Researcher: The target is a stress-response A/B barrel domain-containing protein from Pseudonocardiaceae: MPYLVTRVRSALSVEEIARVFYGVLSGTKVEFGKLESGNDPFDQFEVKPDFSVVALSDKNIGSWAVQLYVFDEGADRRTELHSVYHTLLERAISGTKNTYSKSVGEKRAQEVVAALRAADPEVIVV

The starting design is a 64-residue minibinder: SKEEIRRENRRVALKMRRAKSRAKYYGDRDLERATTATIIQWRKDNADQLDPETEAEILEIIAQ

A model of the two together, with the target as the first chain:
Amino acid sequence: MPYLVTRVRSALSVEEIARVFYGVLSGTKVEFGKLESGNDPFDQFEVKPDFSVVALSDKNIGSWAVQLYVFDEGADRRTELHSVYHTLLERAISGTKNTYSKSVGEKRAQEVVAALRAADPEVIVV
Amino acid sequence: SKEEIRRENRRVALKMRRAKSRAKYYGDRDLERATTATIIQWRKDNADQLDPETEAEILEIIAQ
């Protein structure tokens, strides 16, 4: 399954970026979860952001997840959108390569970028 | 509940993907090996709680 990272820099506050993320991705069968630290061994591999949240699709086909990471660097917020979509099982079940090759999570992440650009016309996509 | 466990397993699997993707992005082979070993051990430790879909995703992450 592909894993894609979209990076932007914005003058918006951490809270404003979070509101854009929630506002764009809220909807039917989308859940928001906390990215917990502490009780799993993968925290040892992480650079801790100032804010993080994951949006999860609860769909039968074309499952996706988009994670938001915001790092407050003073002058701006370095923001990462991590897109995860499709499993090999979904492709095998559906029998179509179009479903496997399509990045619904990437489309959702690009919608967030567009909304960030609308709120901050000086946003830089890195 | 079963639904809560599934959601937690999906969240952990996303952490696995992030960690492995980060290691590959920086080209850090030692970090990538450590990450993969940790994924393998976590799957073994949690095998009785894994739904088939999430287990298949974890196996895909291991193979990347």

Where do they meet?

Modeller: The binder's first helix lies across target strands bearing Tyr3, Tyr69 and Val84, and reaches the acidic Asp40, Asp43 and Glu46. Its first and second helices also pack around the target's Phe42 and Phe45. All structures and outcomes here are computed by comparing predicted interfaces, not measured.

Researcher: Binder Leu14, in the first helix, rests on target Ala65 and Val84. Is the Leu14Ile variant going to bind worse?

Modeller: Yes, it is predicted to bind worse, so the starting design remains our reference, the best so far. No reliable pose emerges. Isoleucine branches nearer the backbone, which may fit this surface less well.

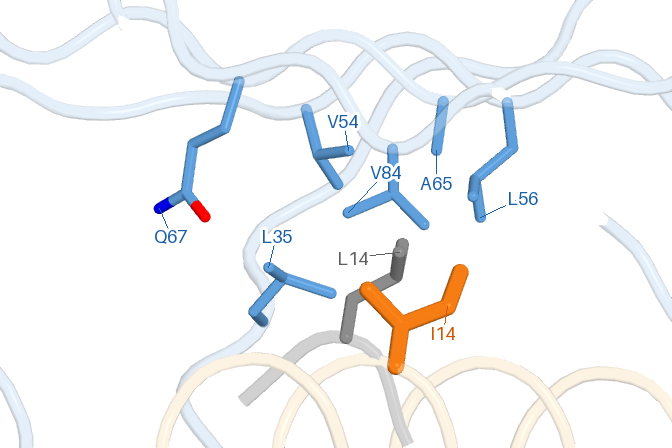
Leu14Ile near target Ala65 and Val84, with the old side chain gray, the new one orange and target residues blue. These views use one predicted model apiece and draw its polar contacts as dashes; the discussion ignores those that don't recur across predictions.

Researcher: The binder's terminal Gln64 only grazes target Met1. If Gln64Met were the only difference, would binding remain the same?

Modeller: No, predicted binding would decrease. The variant's placement is uncertain, and so faint an original contact doesn't explain the loss.

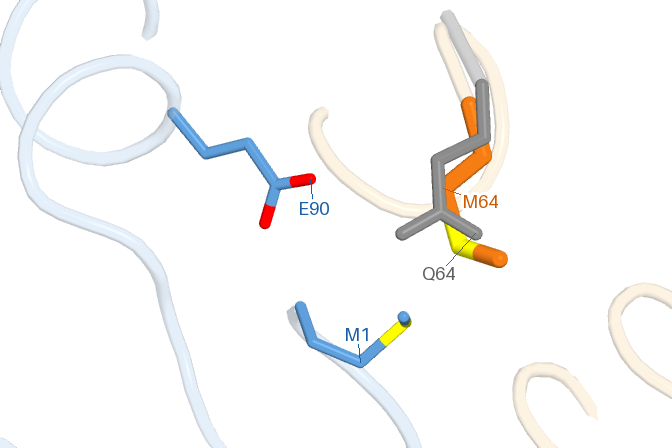
Gln64Met with target Met1 and Glu90.

Researcher: Ser21, in the binder's first helix, sits against target Tyr3. Could Ser21Asp cost some grip?

Modeller: No, the modelled grip tightens, and this becomes the reference. Asp21 forms a salt bridge with target Arg7, a likely source of the gain. The pose also shifts: binder Tyr26 gains a hydrogen bond to target Arg78, while binder Arg6 loses its salt bridge to target Asp58, among other changes.

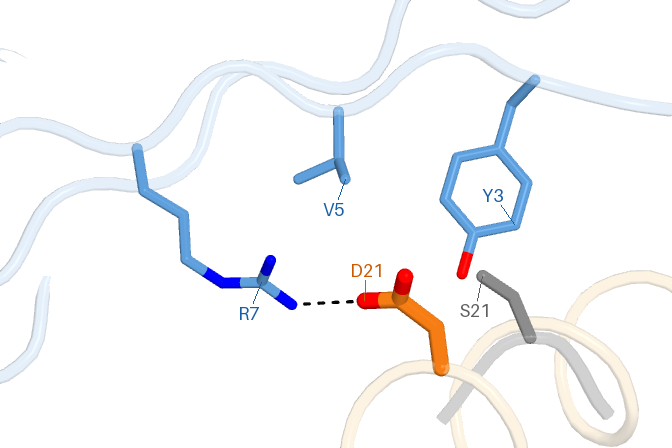
Ser21Asp with target Tyr3, Val5 and Arg7.

Researcher: Trp42, in the binder's second helix, covers target Pro41 and Phe42. Is Trp42Ile going to bind worse?

Modeller: Yes, far worse in the prediction, with no dependable pose. Isoleucine probably cannot replace the broad ring surface that tryptophan offers those two residues.

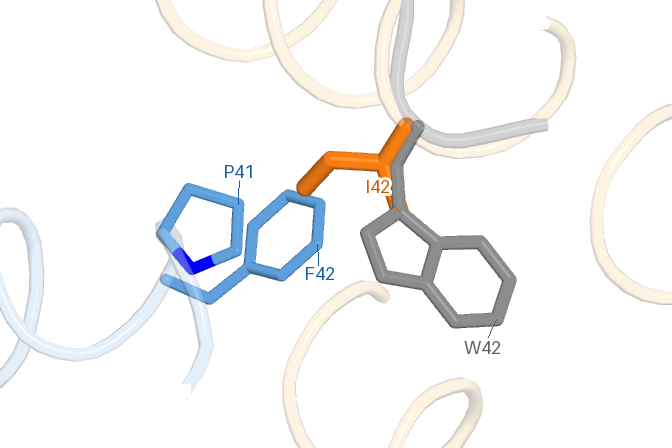
Trp42Ile overlaid on the reference pose, with target Pro41 and Phe42.

Researcher: Binder Lys15 forms salt bridges with target Asp40 and Asp43 and touches Phe42 and Glu46. With Lys15Tyr alone, would binding remain the same?

Modeller: No, it is expected to fall sharply. The binder has no convincing placement, plausibly because a bulky neutral ring replaces a positive charge amid the target's acids.

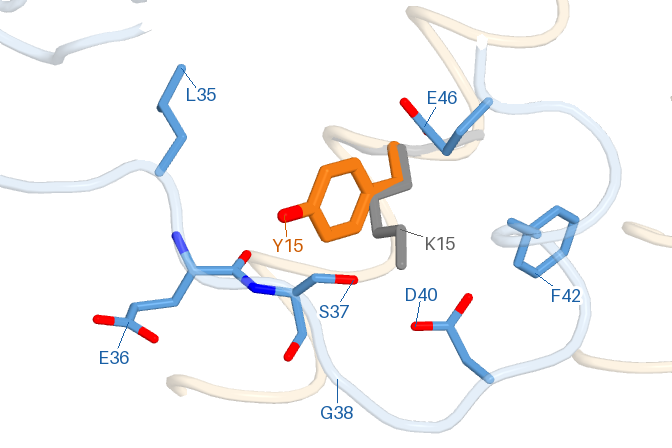
Lys15Tyr overlaid on the reference pose, with target Asp40, Phe42 and Glu46.

Researcher: Glu53, in the binder's third helix, brushes target Glu90 and Ile93. Could Glu53Thr loosen the grip?

Modeller: No, the predicted grip stays about as before, and the reference is unchanged. Threonine just reaches target Leu88, while binder Leu14 loses contact with target Val84. Trading one marginal contact for another seems to matter little.

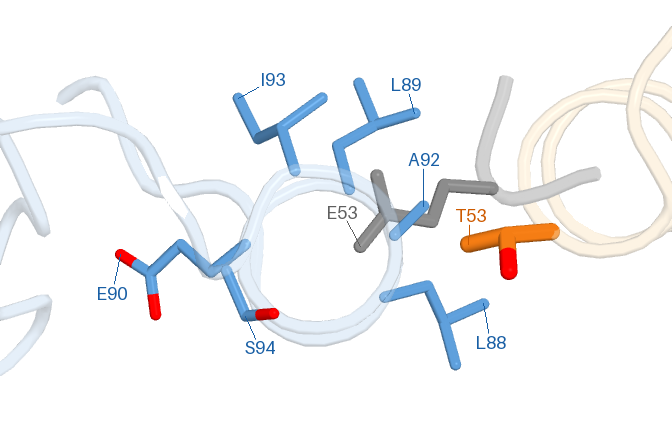
Glu53Thr with target Leu88, Glu90 and Ile93.

Researcher: Val12, in the binder's first helix, nestles against target Phe42. Is Val12Phe going to bind worse?

Modeller: Yes, predicted binding is much worse, and no pose can be trusted. The space beside Phe42 probably accommodates valine but not another aromatic ring.

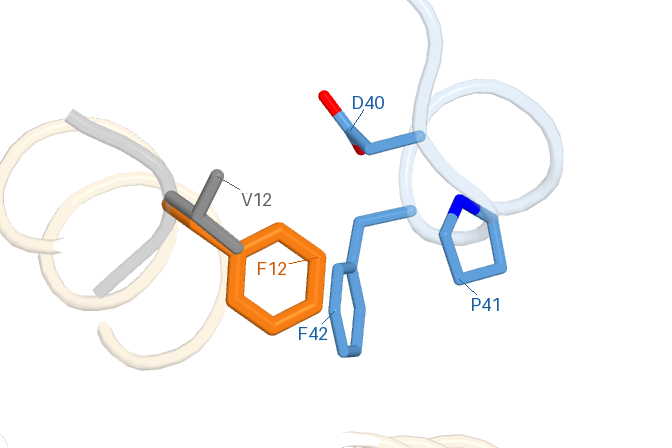
Val12Phe overlaid on the reference pose, with target Asp40, Pro41 and Phe42.

Researcher: Binder Arg22 pairs with target Glu46 and Glu80. If Arg22Leu were the only change to the reference, would binding hold steady?

Modeller: No, computed binding would drop steeply, leaving the pose unresolved. Leucine can form neither salt bridge, which likely leaves those acids short of a partner.

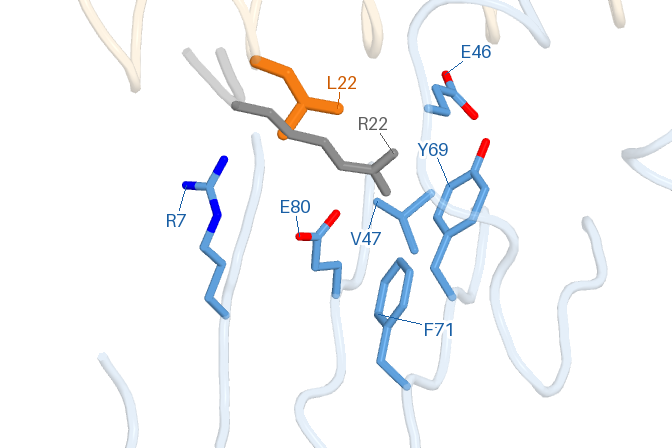
Arg22Leu with target Glu46, Phe71 and Glu80.

Researcher: Binder Arg17 lies along target Met1, Pro2 and Tyr3, hydrogen bonding to Met1's backbone and, through its own backbone, to Tyr3. Could Arg17Met cost some grip?

Modeller: No, the modelled grip is much the same, and the reference keeps arginine. Methionine still lies against target Met1 and Tyr3, suggesting that a long side chain serves here even without charge.

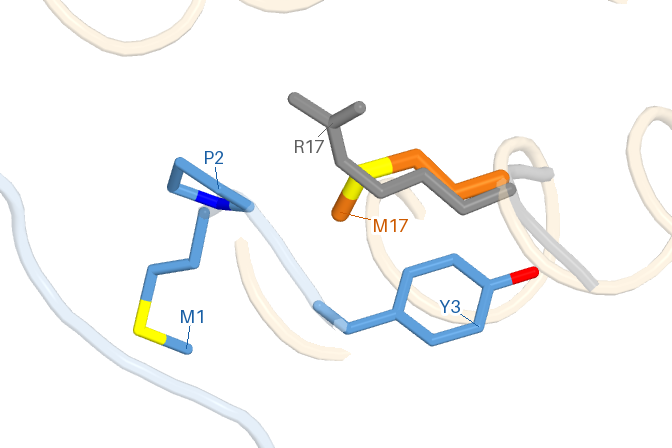
Arg17Met with target Met1, Pro2 and Tyr3.

Researcher: Tyr25, late in the binder's first helix, leans on target Arg7 and Val126. Is Tyr25Phe going to bind worse?

Modeller: No, about equally in the prediction, so tyrosine stays. Phenylalanine keeps both contacts, which implies that the ring does the packing and the hydroxyl adds little.

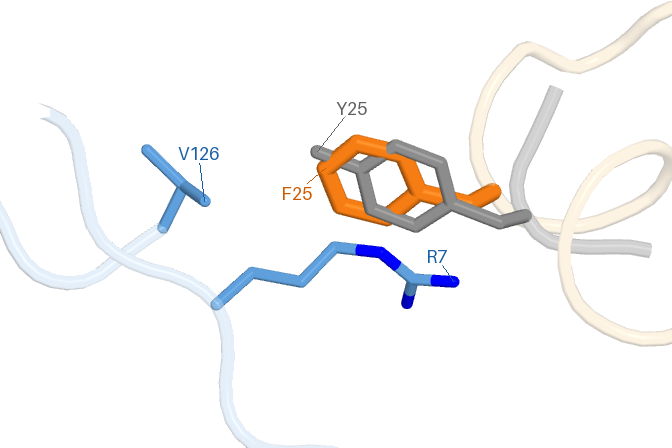
Tyr25Phe with target Arg7 and Val126.

Researcher: Binder Leu14 now touches target Met1 and Val84. Would binding remain the same with just Leu14Val?

Modeller: No, it is predicted to decrease. Valine keeps target Met1 but loses Val84, and binder Lys15 stops packing against target Glu46. Both valine and isoleucine branch near the backbone, so leucine's shape, or its greater preference for helices, may be what counts.

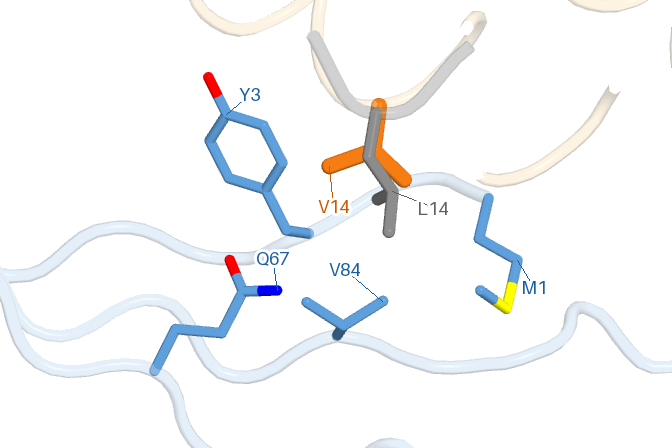
Leu14Val with target Met1 and Val84.

Researcher: Met16, in the binder's first helix, also meets target Phe42. Could Met16Trp weaken the grip?

Modeller: Yes, the computed grip loosens greatly, with no credible pose. A rigid double ring probably crowds a spot where flexible methionine can bend around Phe42.

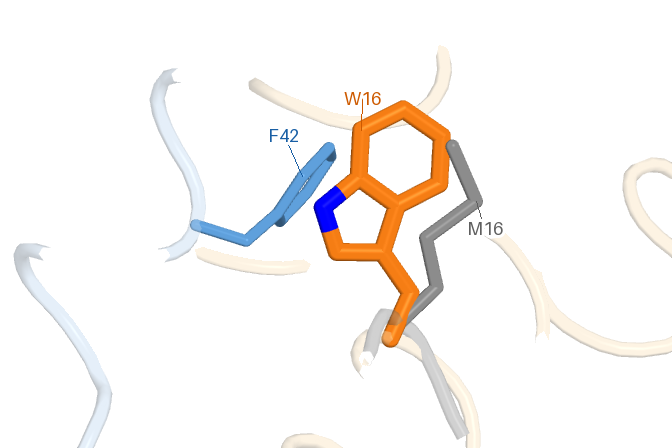
Met16Trp overlaid on the reference pose, with target Phe42.

Researcher: A helical turn along, binder Ala19 touches target Phe45. Is Ala19Val going to bind worse?

Modeller: No, it is predicted to bind better, and joins Ser21Asp in the reference. Valine reaches target Phe42 and Glu46 as well as Phe45, and binder Lys15 gains a salt bridge to that glutamate. The modest extra bulk appears to fill space that alanine leaves open.

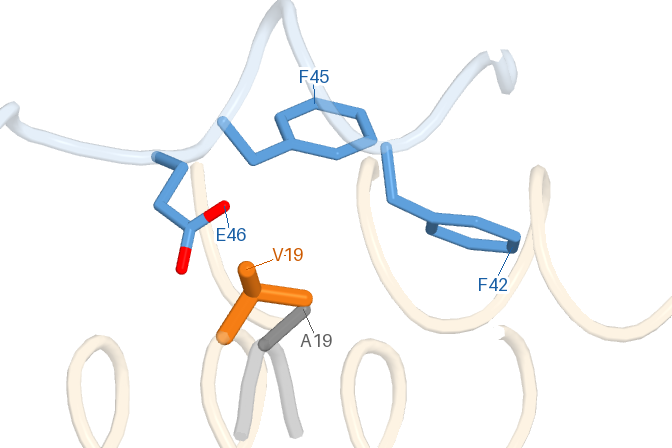
Ala19Val with target Phe42, Phe45 and Glu46.

Researcher: Binder Arg18 makes a salt bridge to target Glu46, hydrogen bonds to Tyr69 and contacts His82. With Arg18Gly alone, would binding be unchanged?

Modeller: No, expected binding would fall a long way, and the placement becomes unreliable. Glycine removes the side chain behind all those interactions and may also destabilize the first helix.

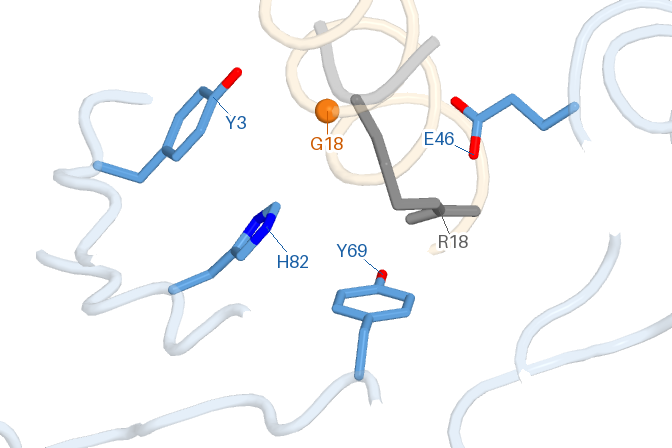
Arg18Gly with target Glu46, Tyr69 and His82.

Researcher: Binder Glu53 has no consistent target contact in this reference. Could Glu53Leu cost any grip?

Modeller: Yes, the predicted grip loosens a great deal. Leucine settles against target Ala92 and the pose shifts. Some contacts appear elsewhere, but binder Arg11 and Arg22 lose their salt bridges to target Asp40 and Glu46, respectively. The new hydrophobic contact may draw the binder into a poorer alignment.

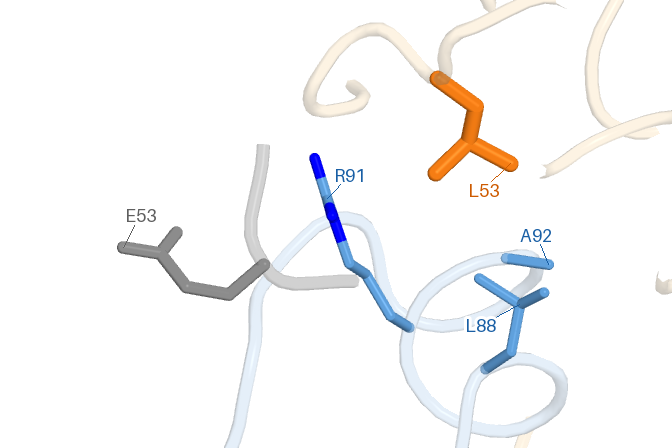
Glu53Leu with target Leu88, Arg91 and Ala92, the old binder overlaid on the new pose.

Researcher: Arg10, in the binder's first helix, currently lacks a steady partner too. Is Arg10Lys going to bind worse?

Modeller: No, about equally as modelled, and arginine stays. Lysine keeps the charge and only skims target Leu88, so little seems to be at stake.

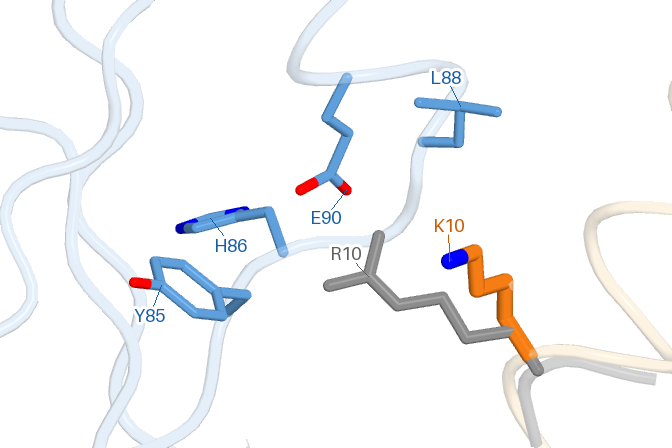
Arg10Lys with target His86, Leu88 and Glu90.

Researcher: Binder Tyr26 hydrogen bonds to target Glu73 and Arg78, and rests on the latter. If Tyr26Asp were the only difference, would binding remain the same?

Modeller: Yes, predicted binding would stay about the same, and the mutation is not carried forward. Aspartate makes no lasting target contact, so tyrosine's bonds may contribute little overall, perhaps because water can replace them.

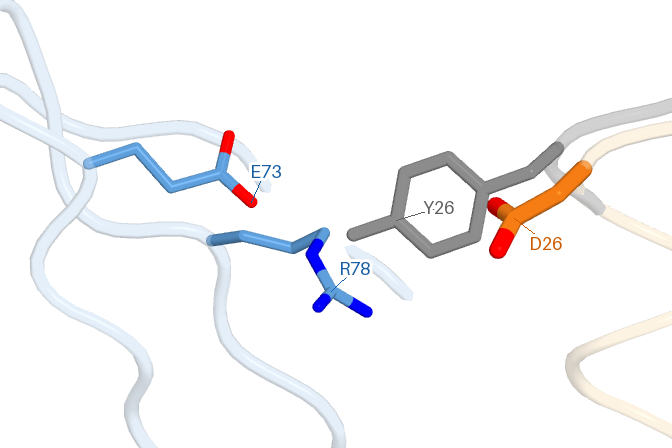
Tyr26Asp with target Glu73 and Arg78.

Researcher: Binder Val12 still sits against target Phe42. Could Val12Tyr cost some grip?

Modeller: Yes, the modelled grip is far looser, without a trustworthy pose. Tyrosine fares like phenylalanine here, which points to ring size as the problem.

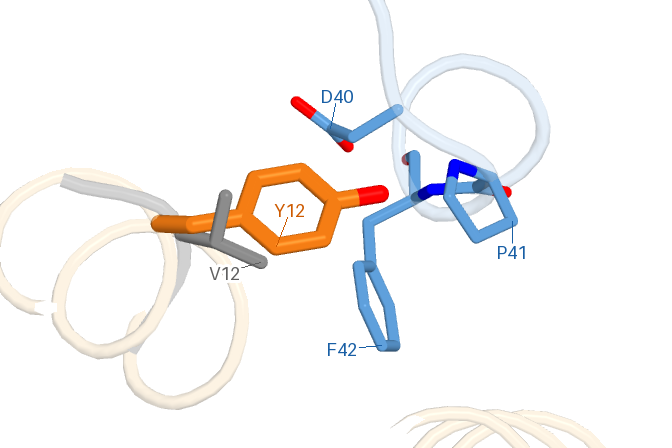
Val12Tyr overlaid on the reference pose, with target Asp40, Pro41 and Phe42.

Researcher: Glu57, in the binder's third helix, lightly contacts target Pro2. Is Glu57Gln going to bind worse?

Modeller: No, it is predicted to bind far better and becomes the reference. Glutamine hydrogen bonds to target Glu90 and the backbone of Met1, while binder Asp21 gains a hydrogen bond to target Tyr3. The amide probably helps by removing a negative charge near Glu90 and donating hydrogen bonds that charged glutamate cannot.

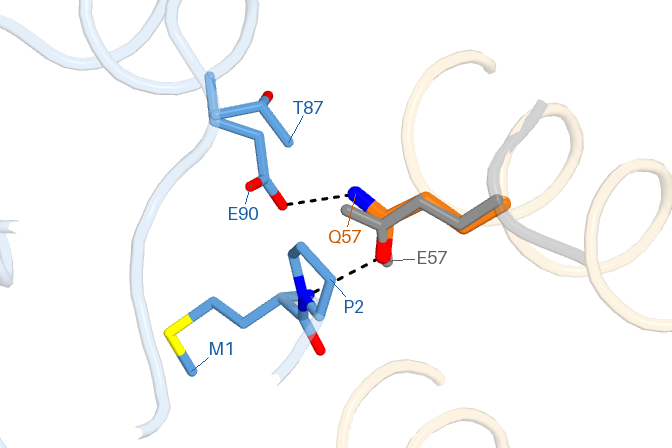
Glu57Gln with target Met1, Pro2 and Glu90.

Researcher: Which design is best overall?

Modeller: The one carrying Ser21Asp, Ala19Val and Glu57Gln. Its interface is confidently modelled, and it is predicted to bind far better than the start: SKEEIRRENRRVALKMRRVKDRAKYYGDRDLERATTATIIQWRKDNADQLDPETEAQILEIIAQ

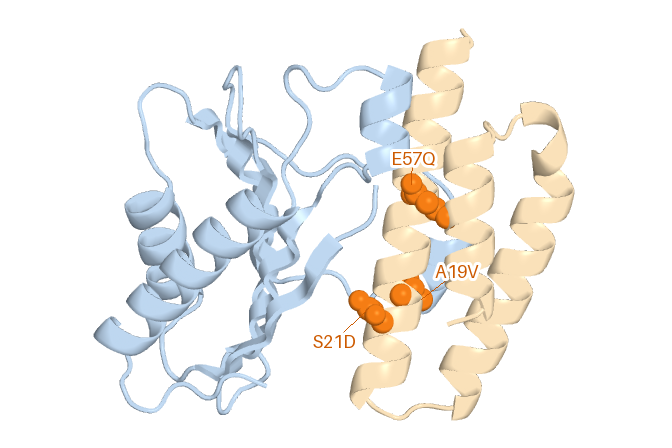
The final complex, with the target pale blue, the binder pale orange and side chains that differ from the start as orange spheres.

Researcher: What does this target want from a binder?

Modeller: The predictions favor positive side chains at binder positions 15, 18 and 22, facing the target's Asp40, Asp43, Glu46 and Glu80. They also favor closely fitted hydrophobic packing around target Phe42 and Phe45: on the binder, valines at 12 and 19, flexible methionine at 16 and broad tryptophan at 42. Leucine suits position 14, beside target Val84.

Among polar groups, they favor a neutral amide at binder position 57, next to target Glu90, and aspartate at 21. That aspartate first pairs with target Arg7, though its partner in the final model is target Tyr3. Binder positions 10, 17, 25 and 26 each tolerate the one substitution tried.

The predictions argue against aromatic rings at 12, tryptophan at 16, isoleucine at 42, valine or isoleucine at 14, and giving up the charged side chains at 15, 18 or 22. Even the margins need care: position 53 accepts threonine but not leucine, and methionine at 64 lowers predicted binding.